The target was the ubiquitin-like Rad60 SUMO-like protein from Medicago truncatula.

Target sequence: MASNGKRKASERDEISSDDSVRINFSIRAQDGSRVFFKVNPDRYLKIPFKKYCQKSNLEYETVTFLLEGKRINGNRQTPRTLKLKNGAEIDVMKQQTGGGDEAL

Starting binder sequence: GKMILETLISIVNTLIDIVFEIAEYIQDTVLNAIKAFYKYYKKTSGLSPEEVDRMEEQTLERFNDQVNRIEDYLRGHLKGIKKKLKELLAAQ

Predicted complex (target, then binder):
Amino acid sequence: MASNGKRKASERDEISSDDSVRINFSIRAQDGSRVFFKVNPDRYLKIPFKKYCQKSNLEYETVTFLLEGKRINGNRQTPRTLKLKNGAEIDVMKQQTGGGDEAL
Amino acid sequence: GKMILETLISIVNTLIDIVFEIAEYIQDTVLNAIKAFYKYYKKTSGLSPEEVDRMEEQTLERFNDQVNRIEDYLRGHLKGIKKKLKELLAAQ
Repeated sequence: MASNGKRKASERDEISSDDSVRINFSIRAQDGSRVFFKVNPDRYLKIPFKKYCQKSNLEYETVTFLLEGKRINGNRQTPRTLKLKNGAEIDVMKQQTGGGDEAL
Repeated sequence: GKMILETLISIVNTLIDIVFEIAEYIQDTVLNAIKAFYKYYKKTSGLSPEEVDRMEEQTLERFNDQVNRIEDYLRGHLKGIKKKLKELLAAQ
């Protein structure tokens, strides 16, 4: 375990805090409600985002996820490729669809 | 009548949640196992570390893509069933 990874410590390891450690983050709706997630940093965010949508009665295809104001794509991005830190807050916003009533 | 339809919708929502929980557990377990395997393989295979790292990256990517495909398939069917049940309930 301490072989190549340690020799390349420029990238990390120590323990590499990200080898088996999950990353926690929250998704915040426009109304201020939040749902918390703790996920493997090497998985795509698509499933956590869809899980949020199921819990919130939203359609995944109708919302946009934002990290610090920038749109992110969960379909093939992972917490590791986005460099998410523990405690990150991801905003979710409905895409414009018109003035219908919406349940939250 | 309506109570039966509401119960069926609740069951479908529970099944969707179970699919998410199982997918998360399996994905977490398998991703960690892939990482551990390639650390061992790098020491024992005789291949260059760069080649083993590339194999690992491809394996992780293919696994994650497969999980997405299976999840889309299963949840898509369950959501379709839920949609039909909601339409029947609204018609009551």

Every structure and every effect on binding described here was predicted by computation, not measured.

Round 1 swapped N to Q at position 64 of the binder, where the helix 2 asparagine hydrogen-bonded to the backbone of target D42 and rested against target Y44. The swap was predicted to diminish binding sharply relative to the starting design. No reliable complex emerged, perhaps because the extra methylene pushed the amide past its backbone partner.

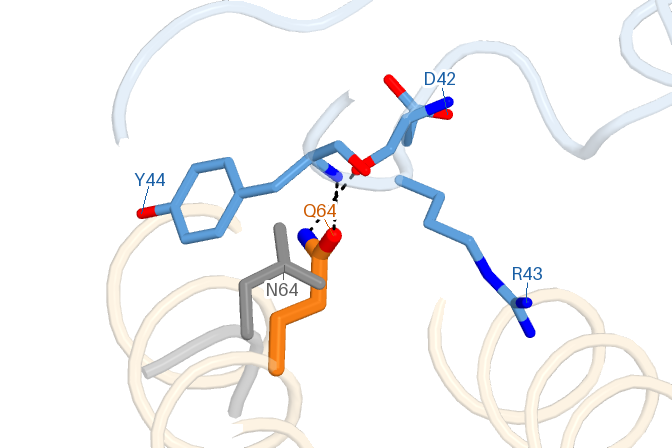
N to Q at binder position 64, with the old side chain in gray, the new one in orange and target D42, R43 and Y44 in blue. Each close-up shows one of several predicted models, with close polar atoms joined by dashes; some don't hold up in repeat predictions, and the text doesn't count them.

Round 2 tried D to Y at position 28, replacing a helix 1 aspartate that formed a salt bridge with target R22. Predicted binding was greatly diminished. The binder could not be placed with confidence, suggesting that a bulky ring was a poor substitute for a small acid beside that arginine.

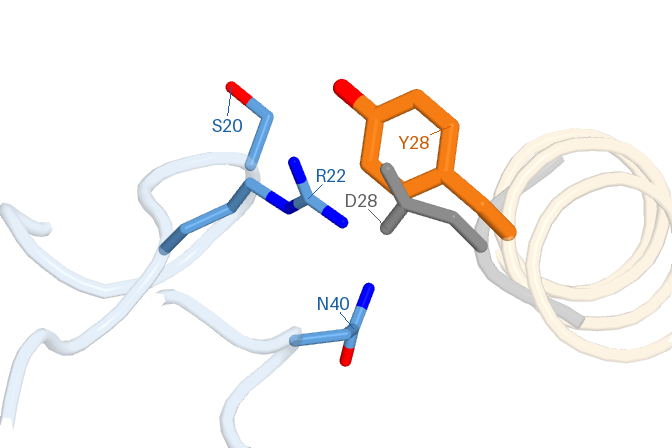
D to Y at position 28, overlaid on the earlier design's pose, with target S20, R22 and N40.

In round 3 the swap was K to Y at position 35, on helix 1. The lysine lay against target D19, hydrogen-bonded to its backbone and paired with target D42, while sitting near the positive target R80. This was predicted to diminish binding severely. The pose became uncertain; the lysine's favorable contacts may have outweighed any repulsion.

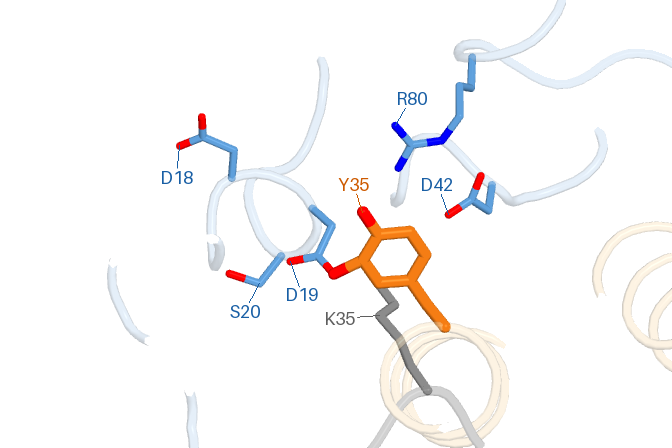
K to Y at position 35, with target D18, D19, S20, D42 and R80.

Round 4 returned to the binder's partner for target R22, with D to P at position 28. A large loss of binding was predicted, and the starting design remained the running best. No dependable pose was found. Proline lacks both the charge and a backbone NH, so it may also have distorted helix 1.

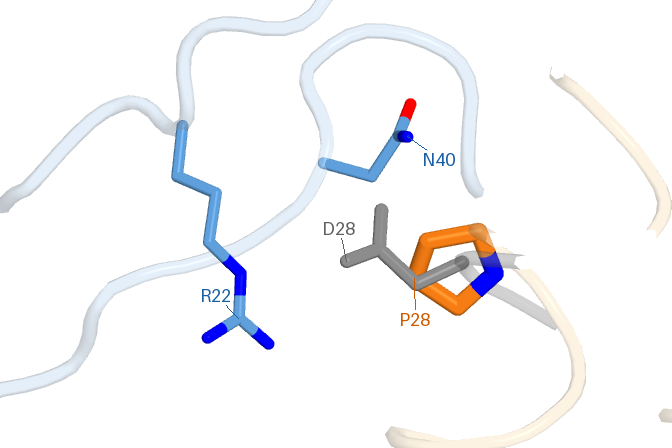
D to P at position 28, overlaid on the earlier design's pose, with target R22 and N40.

Round 5 swapped R to L at position 75, where the helix 2 arginine pressed against the likewise positive target K50. The change was predicted to boost binding greatly, and the variant became the running best. Leucine made no lasting target contact, and binder E71 lost its salt bridge to target K50, so the benefit probably came from removing charge repulsion.

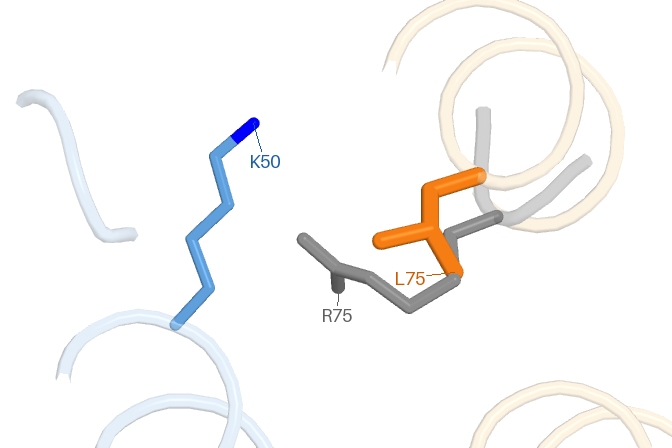
R to L at position 75, with target K50.

Round 6 tried E to D at position 24 on helix 1. In the running best, the glutamate leaned on target R43 and formed a salt bridge with target K51. Predicted binding got a boost, and the swap was kept. Aspartate formed salt bridges with both residues, its shorter reach apparently placing the charge better between them.

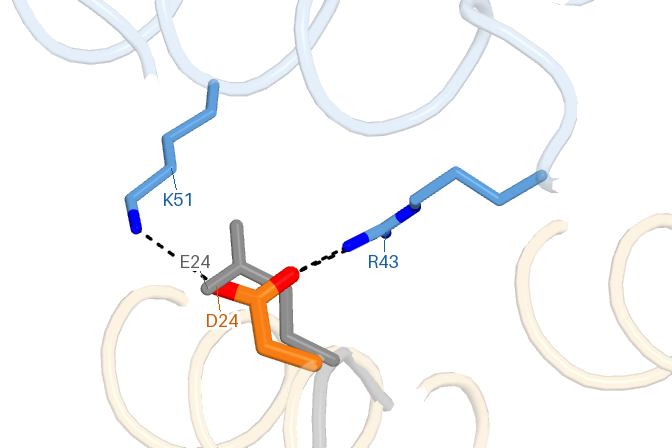
E to D at position 24, with target R43 and K51.

In round 7, L to A at position 60 replaced a helix 2 leucine that only grazed target D42. It was predicted to diminish binding greatly. Alanine had no persistent target contact, binder K35 stopped resting on target D42, and binder N68 lost its hydrogen bond to the backbone of target N75. The leucine's bulk may have held other interface side chains in place.

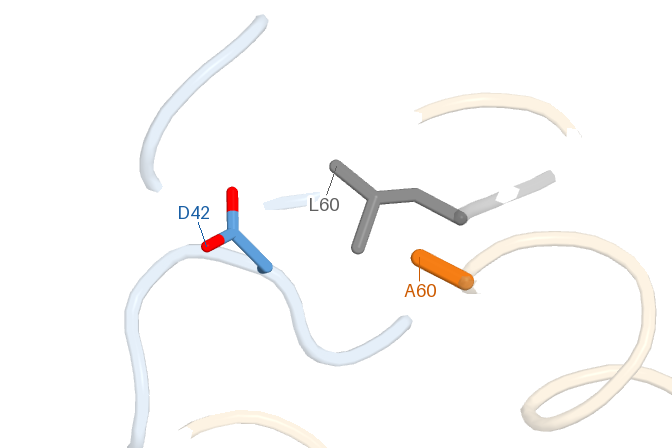
L to A at position 60, with target D42.

Round 8 swapped L to H at position 31, where the helix 1 leucine nestled against target N40, D42 and R43. Computed binding fell steeply. The variant had no trustworthy pose, possibly because a rigid, polar ring could not fit the space that leucine filled.

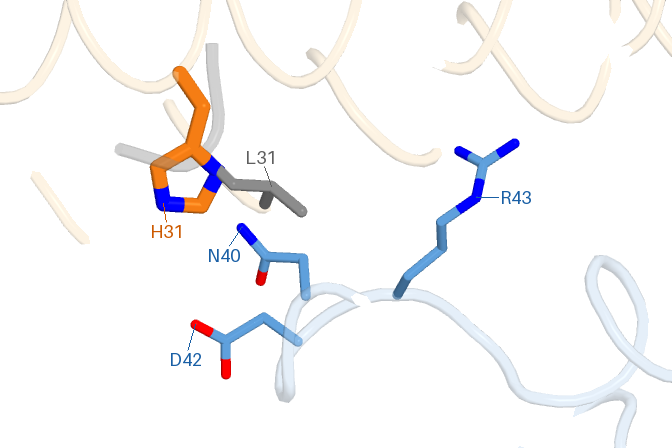
L to H at position 31, with target N40, D42 and R43.

Round 9 brought Q to H at position 27, a helix 1 site where glutamine both lay along target R43 and hydrogen-bonded to it. The swap was predicted to diminish binding strongly. Histidine still touched the arginine but lost the hydrogen bond, and binder N68 lost its bond to the backbone of target N75. The ring probably could not reproduce the amide's reach and geometry.

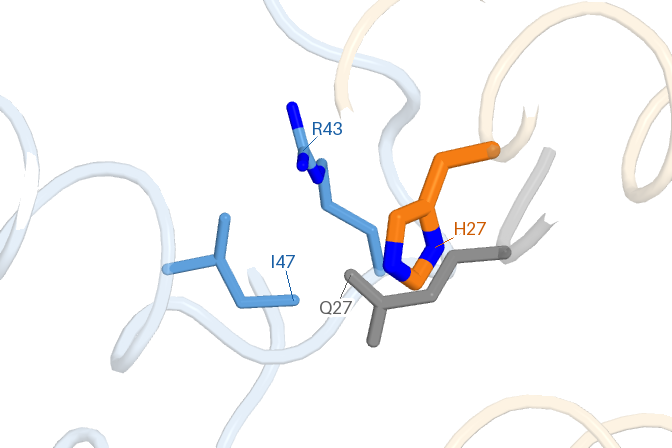
Q to H at position 27, with target R43 and I47.

Round 10 tried N to V at position 64, where asparagine still engaged target Y44 and the backbone of target D42. Predicted binding dropped far below that of the running best. No convincing complex formed. Valine's side chain cannot hydrogen-bond, and together with the glutamine result this suggested a need for an amide of just the asparagine's length.

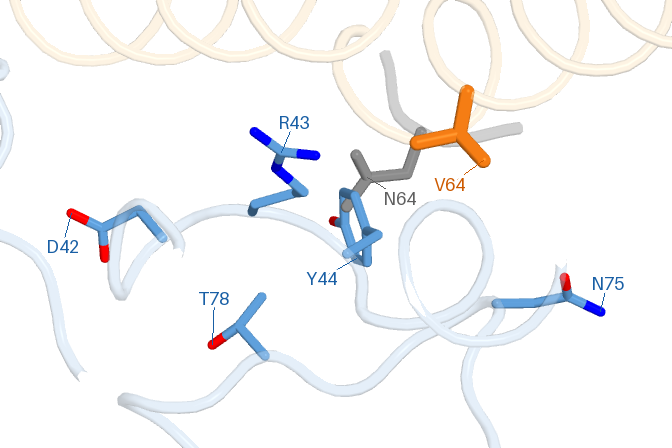
N to V at position 64, with target D42, R43, Y44, N75 and T78.

Round 11 swapped I to K at position 16, where the helix 1 isoleucine sat against target Q54. This was predicted to diminish binding. Lysine kept the contact and added a hydrogen bond, but binder N13 and K82 lost their own bonds to target Q54, so it seemed to displace existing partners.

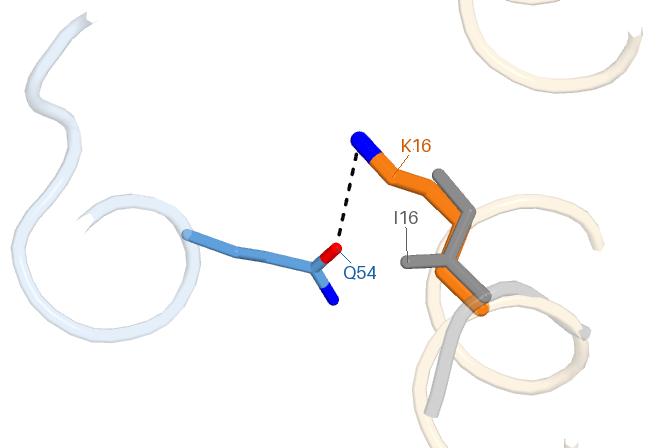
I to K at position 16, with target Q54.

In round 12 the swap was N to V at position 68, on helix 2. The asparagine touched target Y44 and hydrogen-bonded to the backbone of target N75. Predicted binding was essentially unchanged, and the swap was not kept. Valine lay against target Y44 and I47, binder D24 traded target K51 for R22, and binder K82 lost its bond to target Q54. Added nonpolar contact may have offset the lost hydrogen bonds.

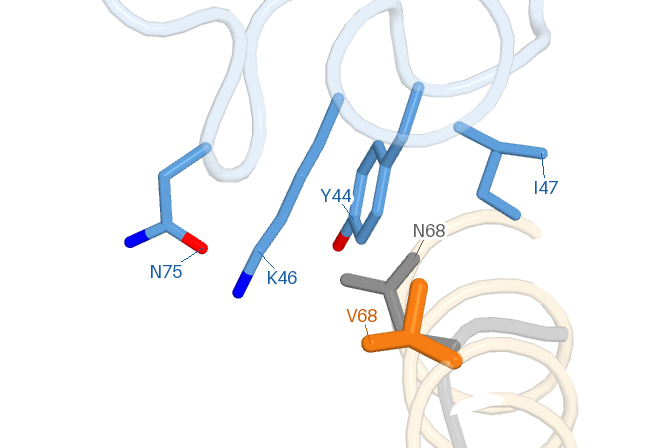
N to V at position 68, with target Y44, K46, I47 and N75.

Round 13 tried E to V at position 71, where the helix 2 glutamate formed salt bridges with target K46 and K50 and touched target I47 and K50. The swap was predicted to boost binding and joined the running best. Valine contacted only target I47, while binder N68 settled against target K46 and binder K82 lost its bond to target Q54. A nonpolar neighbor for the isoleucine was apparently worth more than the salt bridges.

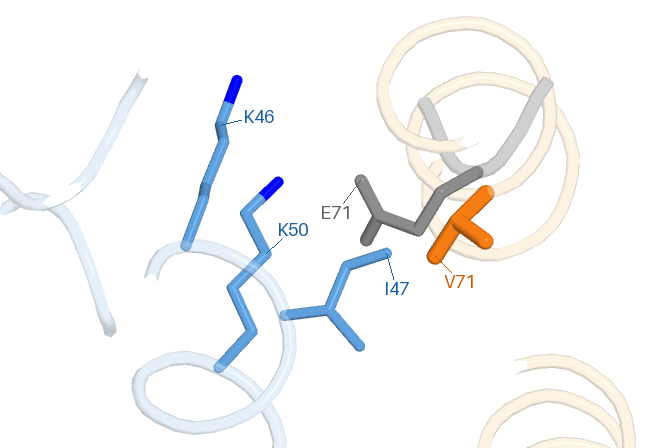
E to V at position 71, with target K46, I47 and K50.

Round 14 swapped L to I at position 60, where leucine brushed target D42. Modelled binding held about level, and leucine stayed. Isoleucine and binder L31 both gained packing against target D42. Unlike alanine, isoleucine presumably preserved the supporting bulk.

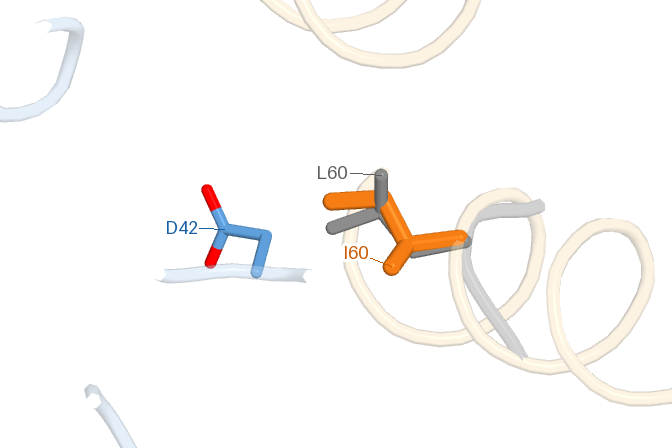
L to I at position 60, with target D42.

In round 15, Q to W at position 27 replaced the glutamine that rested on and hydrogen-bonded to target R43. It was predicted to diminish binding. Tryptophan spread across target R43 and I47 without the hydrogen bond, and the wider contact seemingly did not repay that loss.

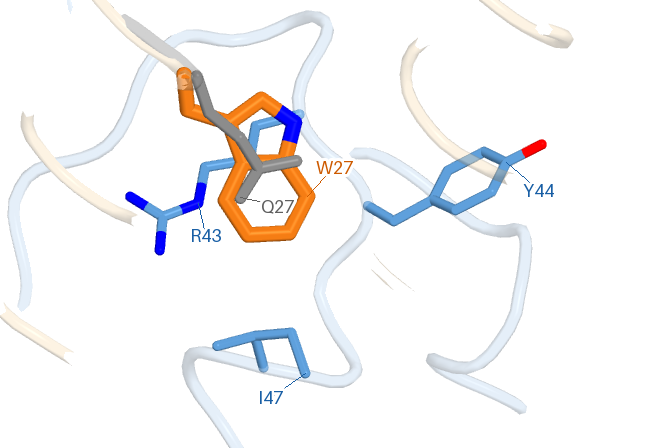
Q to W at position 27, with target R43, Y44 and I47.

Round 16 tried N to H at position 32, where the helix 1 asparagine hydrogen-bonded to target N40. Little change in binding was predicted, and the running best stood. Histidine only skimmed target S20 and N40, and binder E61 lost its salt bridge to target R76. The contacts did not explain why these losses cost so little.

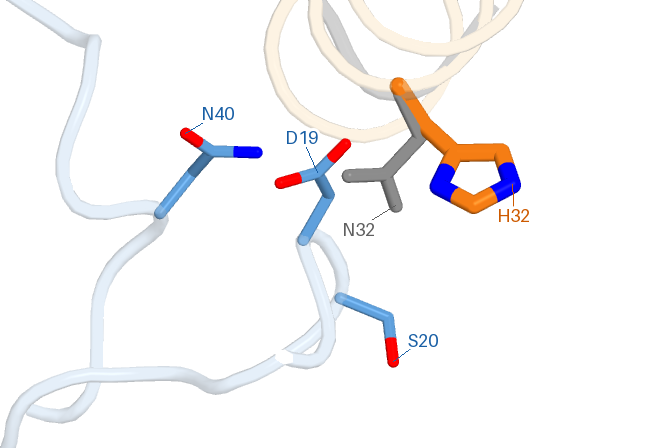
N to H at position 32, with target D19, S20 and N40.

Round 17 swapped D to E at position 28, where aspartate now held a hydrogen bond to target N40 alongside its salt bridge to target R22. Predicted binding stayed much the same, so aspartate was retained. Glutamate kept the hydrogen bond and lay against the arginine without a salt bridge, suggesting that a well-fitting acidic side chain mattered more than that exact pairing.

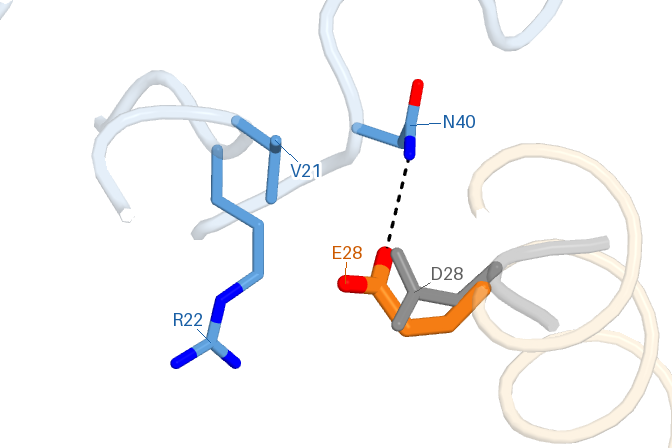
D to E at position 28, with target V21, R22 and N40.

The best design overall combined R to L at position 75, E to D at position 24 and E to V at position 71. Together these were predicted to boost binding greatly over the start, with a confidently modelled interface.

Best binder sequence: GKMILETLISIVNTLIDIVFEIADYIQDTVLNAIKAFYKYYKKTSGLSPEEVDRMEEQTLERFNDQVNRIVDYLLGHLKGIKKKLKELLAAQ

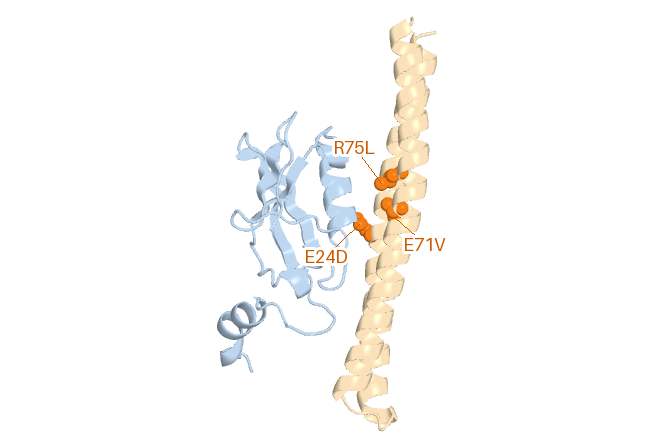
The whole final complex, with the target in pale blue, the binder in pale orange and side chains that differ from the start as orange spheres.

Against this largely positive site, the predictions favored acidic side chains, well-placed amides and compact nonpolar contacts. On binder helix 1, that meant a short acid at 24 for target R43 and K51, glutamine at 27 for target R43, either acid at 28 for target R22 and N40, leucine at 31 against target N40 and R43, and lysine at 35 for target D42. Isoleucine was preferred to lysine at 16, beside target Q54.

On binder helix 2, they favored asparagine at 64 for the backbone of target D42, leucine or isoleucine at 60, valine at 71 against target I47, and uncharged leucine at 75. Binder F20, D65 and D72 also lined the interface but were never varied, while positions 32 and 68 tolerated the swaps tried. The predictions argued against a positive charge facing target K50, the ring-bearing replacements tried at binder positions 27, 28, 31 and 35, a small side chain at 60, and lengthening or removing the amide side chain at 64.